Target: a BLUF domain-containing protein from Sphingomonas.

Target sequence: MLERIVYISAAREPQTEESVGRILDVSRSRNAANHITGLLIGGGAWWMQLIEGETDKLEPIWQSIRADPRHDPVVMVQRRAVRQRSFTGWSLQFRDTDDEEFGTLLEELTGSIGDPRLRKQVRRFADVFLKPGTKLPEFGAD

Starting nanobody, numbered sequentially along the chain: DVQLQESGGGLVQAGGSLRLSCAASGSIDDFLITGWWRQAPGKEREFVARIVLLTSISLADSVKGRFTISIDSAENTLALQMNRLKPEDTAVYYCFAWDGTEYWGQGTQVTVSS

Predicted structure:
Amino acid sequence: MLERIVYISAAREPQTEESVGRILDVSRSRNAANHITGLLIGGGAWWMQLIEGETDKLEPIWQSIRADPRHDPVVMVQRRAVRQRSFTGWSLQFRDTDDEEFGTLLEELTGSIGDPRLRKQVRRFADVFLKPGTKLPEFGAD
Amino acid sequence: DVQLQESGGGLVQAGGSLRLSCAASGSIDDFLITGWWRQAPGKEREFVARIVLLTSISLADSVKGRFTISIDSAENTLALQMNRLKPEDTAVYYCFAWDGTEYWGQGTQVTVSS
């Protein structure tokens, strides 16, 4: 069964060119080996990722993501079965400026969200949270 | 600026139910986080429930199974359904919203008698 997960998370370590590069190197190889497609975007001490794949490959990766101490909290936005992939590969984009290229990539990430209300909120999250210097809100204790 | 107004508080016997509502002056769909916090006399404010991006719901352990949080986009309100109320649920309940700035309501008193 083909599934898609969208999540957001707060980075616990600095999002530097070096740390982002390490994430790219490790994730690209792992996701290719497991036929995981999607997009990871970052900025403003936050991550947002869409990942898609077969359940037996996707689930272990999702559990590894949830357990990773380099980000907390990890909030699942959506998980559902899908008929086809929205992405042909997996990539990482990092927002270091307010440019139109980031807006285009955001449209690709959110295009698979069928609920227009949720789509609008995910776009606003990216515009607000992924800017450098955005302060963390109160999430409260689980 | 955005203003939040709670309603639905009051006095209720233990085991009873109340439904709180929070009306927003702007569109509630524009917030990325909405939720409810509460503060009992002499205690720190504590988390009750939140919604992130309209879909990710979290509740404090002390209220799981008894409270339900929801958004009504047509009425432009955030709601907290509180069932099987206990005296320890007595508190002022505050509506919270975040869109890059934190917004808090004025609070509504909930009192649960034994």

Every structure and binding effect described here is a computer prediction, with nothing measured in the laboratory.

## Step 1: W98Y

Q: Binder Trp98, in CDR3, rests against target Phe129 and Pro137. What is the predicted effect of W98Y on binding?

A: Predicted binding improves, so this variant becomes the parent, the best design so far. Tyr98 keeps that packing, adds contact with target Trp46, and hydrogen-bonds to Trp46 and the Lys135 backbone. The site seems to suit an aromatic ring tipped with a hydroxyl.

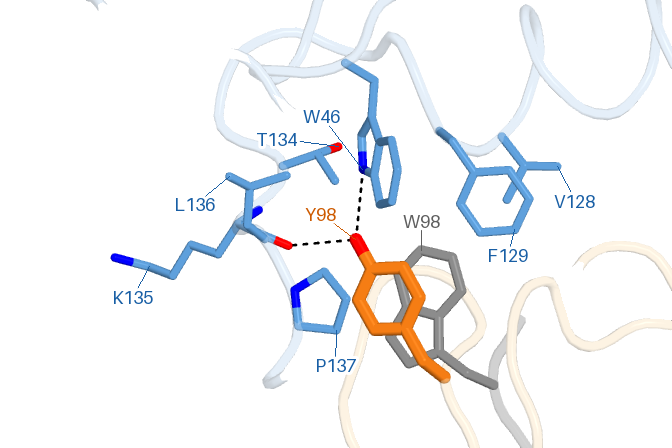
W98Y near target Trp46, Phe129, Lys135 and Pro137, with the old side chain gray, the new one orange and target residues blue. Only one of the repeated predictions is pictured each time, with dashes for its possible hydrogen bonds; the text follows the consensus of the predictions, so the two can differ.

## Step 2: D30L, D99G, E102Q

Q: Binder Asp30, in CDR1, makes a backbone hydrogen bond to target Arg124. In CDR3, Asp99 grazes target Val128 and Phe129, while Glu102 meets Pro137 and hydrogen-bonds to the Glu138 backbone. Would adopting D30L, D99G and E102Q improve predicted binding?

A: No, it is a large predicted setback, and the parent stays. No reliable binding arrangement emerges. Glycine may loosen CDR3, but the changes cannot be judged separately.

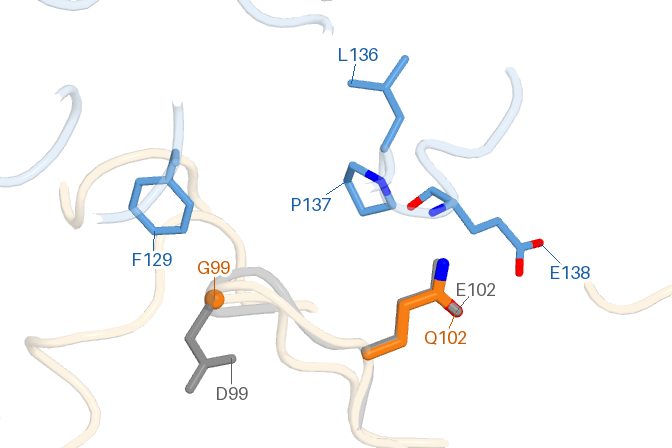
E102Q and D99G, overlaid on the parent's pose, near target Phe129, Pro137 and Glu138.

## Step 3: I33M, V52M, L53Y

Q: Binder Ile33, in CDR1, contacts target Pro137 and Phe139. In CDR2, Val52 touches target Ile8 and Val75, and Leu53 touches Ile8 and Val77. Is weaker binding predicted with I33M, V52M and L53Y?

A: No, much better binding is predicted, and all three are carried forward. Met33 and Tyr53 keep their predecessors' partners, while Met52 spans target Trp46, Pro73, Val75 and Phe139. Binder Asp30 gains a salt bridge to target Arg124, though Ser56 loses a hydrogen bond to the target's Met76 backbone. Together, the longer side chains probably fill this hydrophobic surface better.

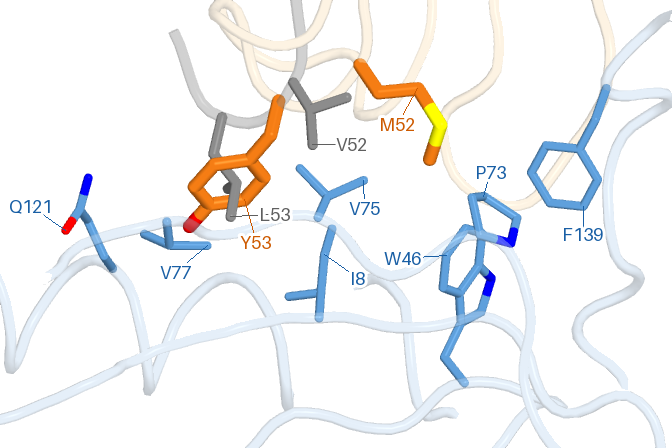
L53Y and V52M among target Ile8, Trp46, Pro73, Val75, Val77 and Phe139.

## Step 4: Y98W, D99G

Q: Binder Tyr98 hydrogen-bonds to target Trp46 and the Lys135 backbone, and Asp99 brushes Val128 and Phe129. Is predicted binding lost with Y98W and D99G?

A: Yes, it declines sharply, with no dependable model of the complex. The parent stays. Losing the tyrosine hydroxyl plausibly hurts, consistent with step 1, though glycine may contribute.

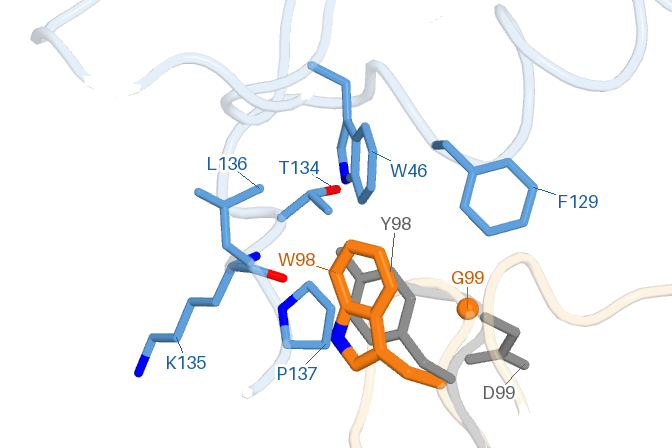
Y98W and D99G, overlaid on the parent's pose, near target Trp46, Phe129 and Lys135.

## Step 5: Y53R

Q: Binder Tyr53 lies against target Ile8 and Val77. Is the Y53R variant predicted to bind more tightly or more loosely than the parent?

A: Far more loosely, by prediction, so Tyr53 remains. The variant cannot be placed with confidence. Arginine probably suits this spot poorly because its nonpolar neighbours cannot compensate for a buried charge.

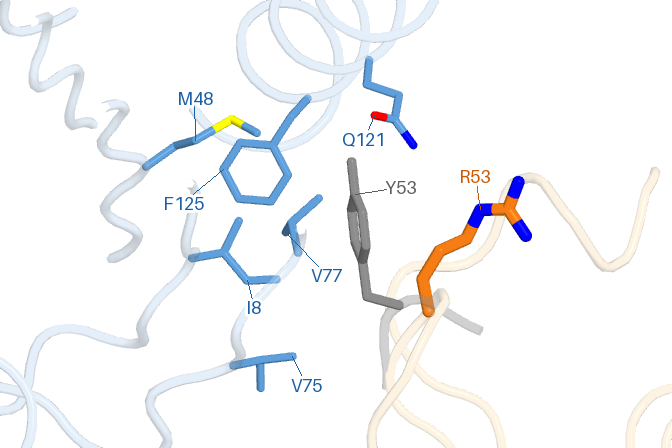
Y53R, overlaid on the parent's pose, beside target Ile8, Met48 and Val77.

## Step 6: R50L, D99N

Q: Binder Arg50, in CDR2, leans on target Phe139 and hydrogen-bonds to its backbone, while Asp99 skims Val128 and Phe129. How do R50L and D99N affect predicted binding?

A: It suffers greatly, and the parent stays. Leu50 finds no lasting partner, Asn99 only grazes target Phe129, and the binder shifts, separating Asp30 from target Arg124. Leucine lacks arginine's reach and hydrogen-bonding tip, a plausible cause, though D99N may share it.

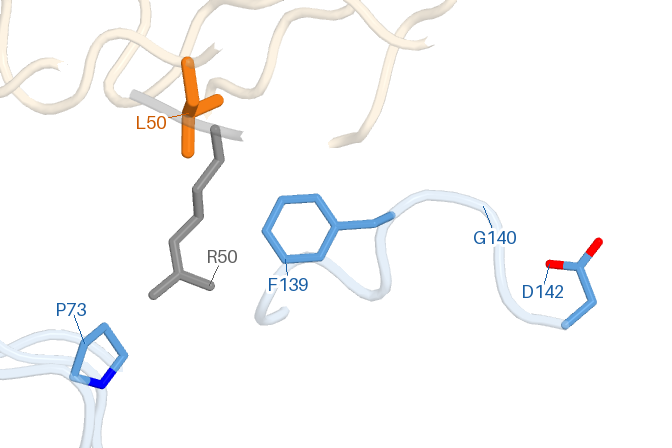
R50L near target Phe139, Gly140 and Asp142.

## Step 7: R50I, M52Y, Y53L

Q: Binder Arg50 holds target Phe139, Met52 spans Trp46, Pro73, Val75 and Phe139, and Tyr53 covers Ile8 and Val77. Would swapping in R50I, M52Y and Y53L be a predicted improvement?

A: No, the prediction is a major setback, and the parent stays. Ile50 hardly reaches target Phe139, Tyr52 contacts only Ile8 and Val75, and Leu53 keeps the tyrosine's partners. The binder shifts, and its framework residues Trp37 and Phe47 lose target Glu138 and Gly140, respectively. A poorer hold on the target's tail may explain the drop.

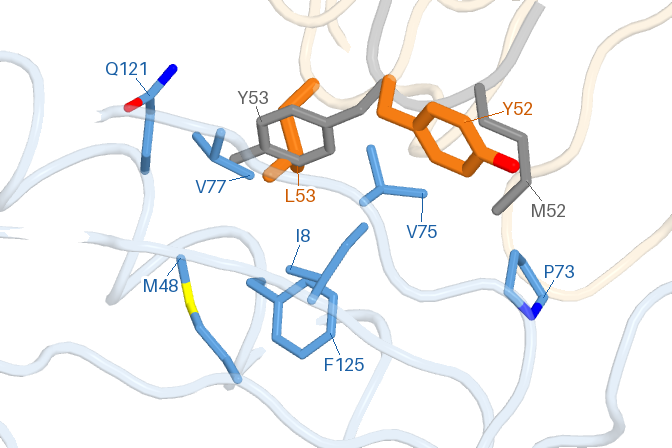
Y53L and M52Y near target Ile8, Pro73, Val75 and Val77.

## Step 8: D30W, Y53R, S58L

Q: Binder Asp30 forms a salt bridge with target Arg124, Tyr53 contacts Ile8 and Val77, and Ser58, in CDR2, has no persistent partner. Is weaker binding expected from D30W, Y53R and S58L?

A: Yes, much weaker binding is expected, with no trustworthy pose. The parent stays. Y53R did this alone in step 5, so little can be learned about the other changes.

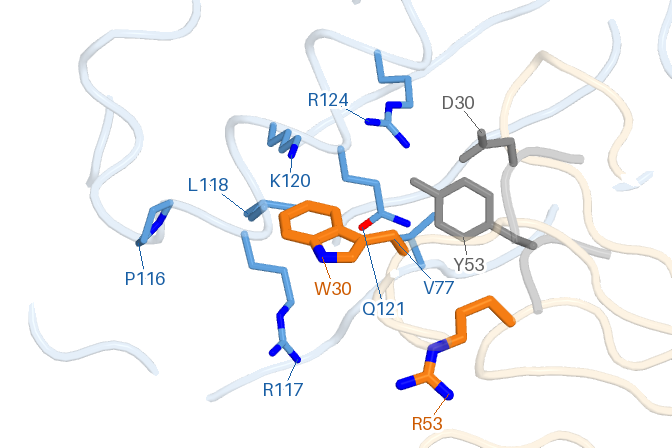
Y53R and D30W near target Val77, Gln121 and Arg124.

## Step 9: L32F, S58D, D99N

Q: Binder Leu32, in CDR1, nestles among target Ile8, Trp46, Phe125 and Phe129. Ser58 has no regular contact, and Asp99 lightly touches target Val128 and Phe129. Does predicted binding fall with L32F, S58D and D99N?

A: Yes, it falls steeply, and the parent stays. No convincing complex is modelled. Phenylalanine may crowd the leucine's pocket, but either accompanying change could matter.

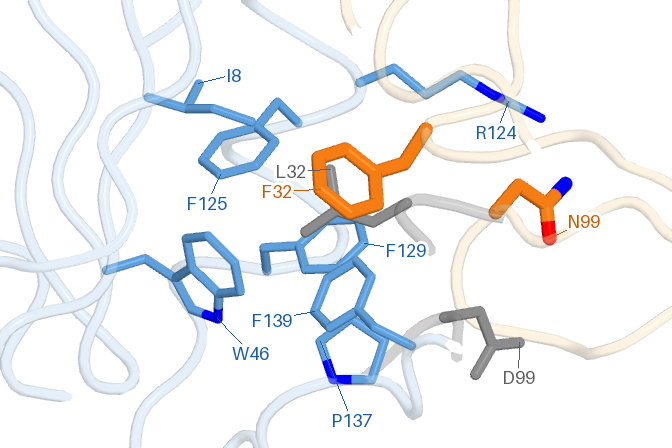
L32F and D99N near target Ile8, Trp46, Phe125 and Phe129.

## Step 10: R50K, Y53F, D99N

Q: Binder Arg50 bonds to the target's Phe139 backbone, Tyr53 sits on Ile8 and Val77, and Asp99 grazes Val128 and Phe129. Do R50K, Y53F and D99N make predicted binding tighter or looser?

A: Much looser, with no reliable pose predicted, so the parent stays. Each change is conservative, yet the combination is not tolerated. Lysine keeps the charge but may not reproduce arginine's hydrogen-bonding geometry, although its effect is not isolated.

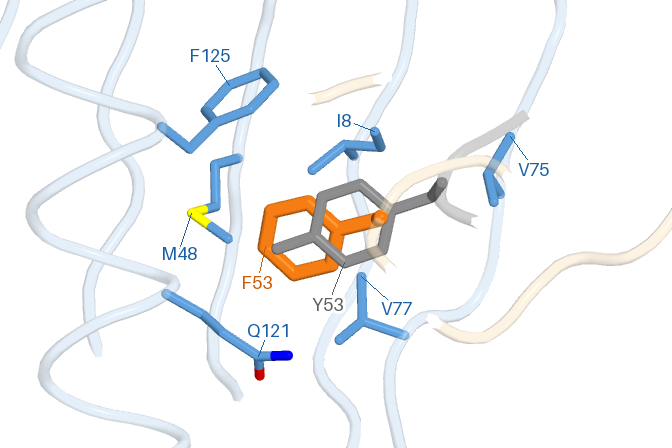
Y53F beside target Ile8, Val75 and Val77.

## Step 11: S56D, S58T

Q: In CDR2, binder Ser56 touches target Val75, while Ser58 makes no steady contact. What do S56D and S58T do to predicted binding?

A: It improves, and both changes join the parent. Asp56 still touches target Val75 and Thr58 still has no partner, so the contacts do not explain the gain.

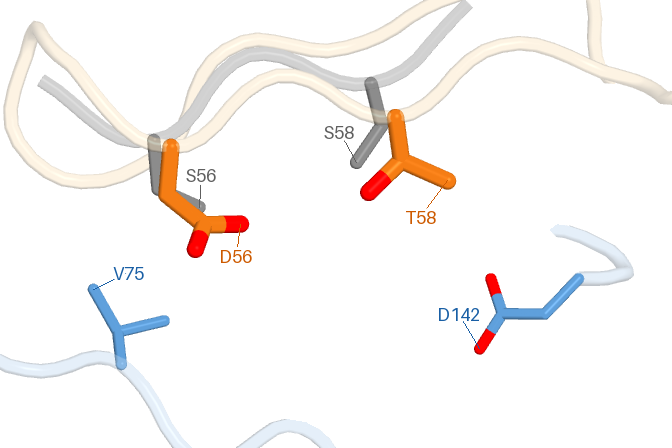
S56D and S58T with target Val75 and Asp142.

## Step 12: Y53F

Q: Binder Tyr53 rests on target Ile8 and Val77. Would replacing the parent with the Y53F variant improve predicted binding?

A: No, it is predicted to be a lateral move, and Tyr53 is kept. Phe53 has the same partners, suggesting that the hydroxyl is dispensable. This points to R50K, D99N or the combination as the trouble in step 10.

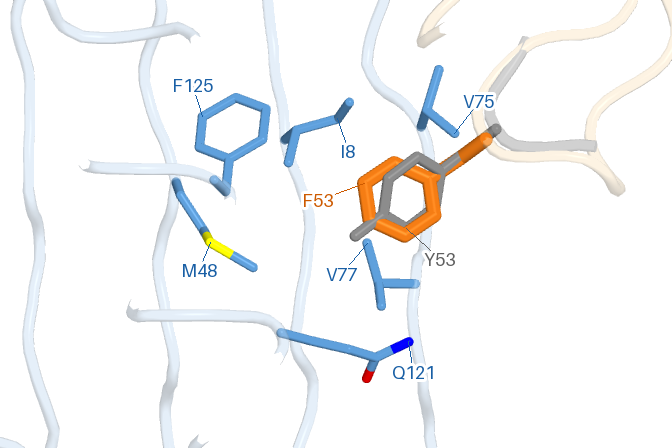
Y53F near target Ile8, Met48 and Val77.

## Step 13: M33I, M52I, D99G

Q: Binder Met33 contacts target Pro137 and Phe139, Met52 bridges Trp46, Pro73, Val75 and Phe139, and Asp99 brushes Val128 and Phe129. Would one anticipate poorer predicted binding with M33I, M52I and D99G?

A: Yes, weaker binding is predicted, and the parent stays. Ile33 adds contact with target Trp46, but Ile52 reaches only Pro73 and Val75, and Gly99 scarcely meets Phe129. Binder Tyr98 also loses target Phe129. Methionine's reach at 52 may be missed, though the other changes could contribute.

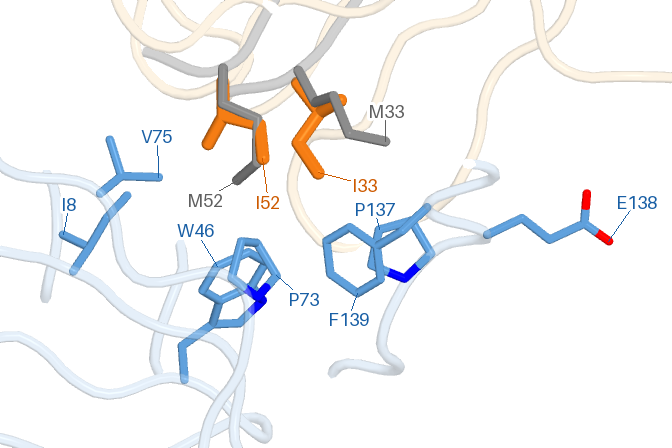
M52I and M33I near target Trp46, Pro73, Val75, Pro137 and Phe139.

## Step 14: L32I, L54Q

Q: Binder Leu32 sits among target Ile8, Trp46, Phe125 and Phe129, while Leu54, in CDR2, has no stable partner. Is binding predicted to be lost with L32I and L54Q?

A: Yes, predicted binding declines, and the parent stays. Gln54 gains a hydrogen bond to target Arg117, but Ile32 moves onto Arg124, Val128 and Phe129. The binder shifts, and Asp30 trades target Arg124 for Lys120. Isoleucine branches closer to the backbone and may fit the pocket less well.

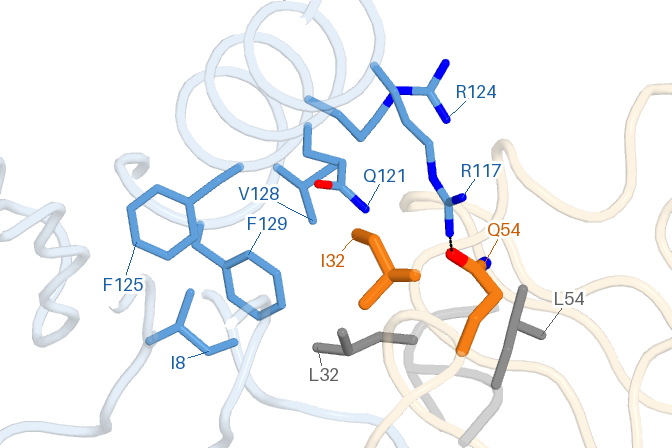
L32I and L54Q near target Arg117, Arg124, Phe125, Val128 and Phe129.

## Step 15: D30L, T55E, E102Q

Q: Binder Asp30 pairs with target Arg124, Thr55 in CDR2 has no lasting contact, and Glu102 meets target Pro137 and the Glu138 backbone. Is the variant with D30L, T55E and E102Q expected to bind more tightly or more loosely?

A: Neither; it is expected to bind about as well, and the parent stays. Leu30 only skims target Arg124, Glu55 finds no partner, and Gln102 preserves the packing and hydrogen bond. The salt bridge appears expendable here. That casts suspicion on D99G in step 2, although the parent was different.

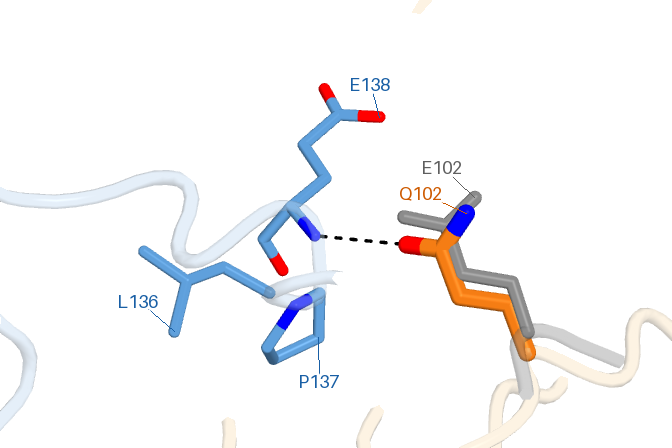
E102Q beside target Leu136, Pro137 and Glu138.

## Step 16: L32I, E102Q

Q: Binder Leu32 contacts target Ile8, Trp46, Phe125 and Phe129, and Glu102 contacts Pro137 and the Glu138 backbone. What is the modelled effect of L32I with E102Q?

A: Modelled binding suffers heavily, and the parent stays. Ile32 again moves to target Arg124, Val128 and Phe129, while Gln102 just brushes Pro137. As the binder shifts, Met52 loses target Trp46 and Pro73, and Tyr98 loses its hydrogen bond to Trp46. Since E102Q was tolerated in step 15, L32I is the likelier cause.

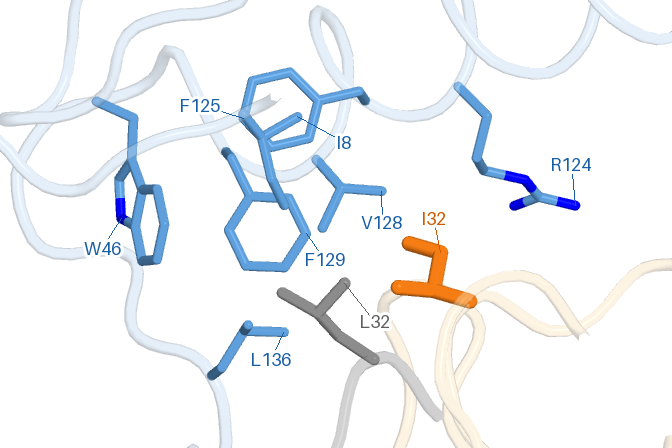
L32I near target Ile8, Trp46, Arg124, Phe125, Val128 and Phe129.

## Step 17: M33N, Y53T, E102R

Q: Binder Met33 lies on target Pro137 and Phe139, Tyr53 on Ile8 and Val77, and Glu102 against Pro137 and the Glu138 backbone. Would taking on M33N, Y53T and E102R improve predicted binding?

A: No, a severe setback is predicted, with no credible pose, and the parent stays. Smaller polar residues at 33 and 53 probably cover their hydrophobic partners poorly, and the charge reversal at 102 may contribute.

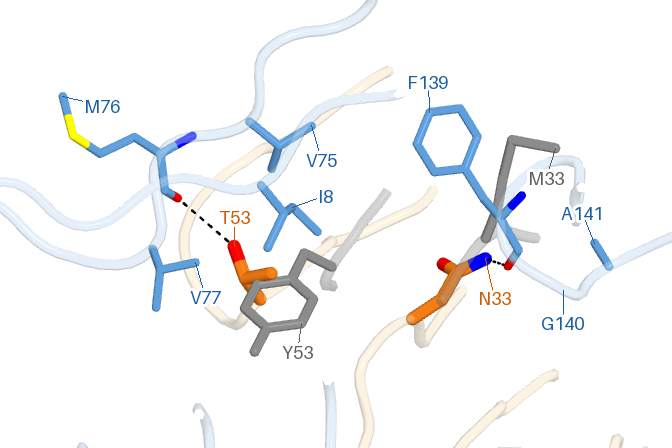
Y53T and M33N near target Ile8, Val77 and Phe139.

## The resulting design

The best design overall comes from step 11 and carries I33M, V52M, L53Y, S56D, S58T and W98Y. It is predicted to bind far better than the starting nanobody, with moderate confidence in the modelled interface.

Final sequence: DVQLQESGGGLVQAGGSLRLSCAASGSIDDFLMTGWWRQAPGKEREFVARIMYLTDITLADSVKGRFTISIDSAENTLALQMNRLKPEDTAVYYCFAYDGTEYWGQGTQVTVSS

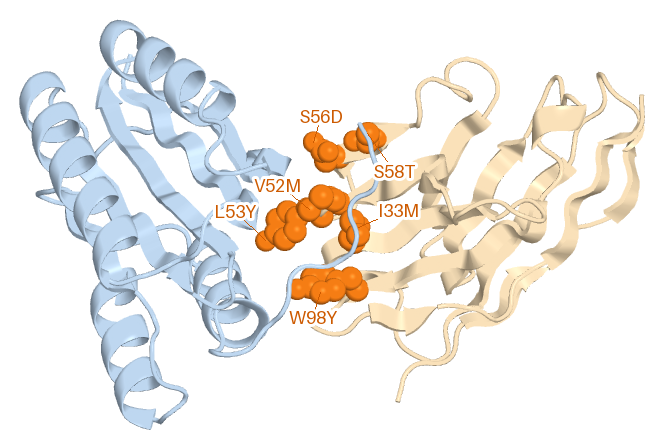
The final complex, with the target pale blue, the binder pale orange and side chains that differ from the start shown as orange spheres.

## What this target wants

The predictions favor close hydrophobic packing supported by well-placed hydrogen bonds. Binder position 32 does best with leucine, among target Ile8, Trp46, Phe125 and Phe129. Position 98 favors tyrosine, which hydrogen-bonds to target Trp46 and the Lys135 backbone. Long, flexible methionines at 33 and 52 and an aromatic ring at 53 cover the surface from target Ile8 and Val77 to Pro137 and Phe139, though these arrived together. Tyrosine and phenylalanine serve about equally at 53.

The target's tail is held by binder Trp37, Phe47, Phe96 and Glu102, and by Arg50, which bonds to the target's Phe139 backbone and, in the final model, pairs with Asp142. Binder Asp56 and Thr58 are favored as a pair for unclear reasons, while the charges at 30 and 102 appear negotiable.

The predictions argue against arginine at 53, isoleucine or phenylalanine at 32, and small polar residues at 33 and 53, though only the first was tried alone. Every variant replacing binder Arg50 or Asp99 also fares worse, always alongside other changes. Keeping both is the cautious choice, even though Asp99 makes little contact with the target.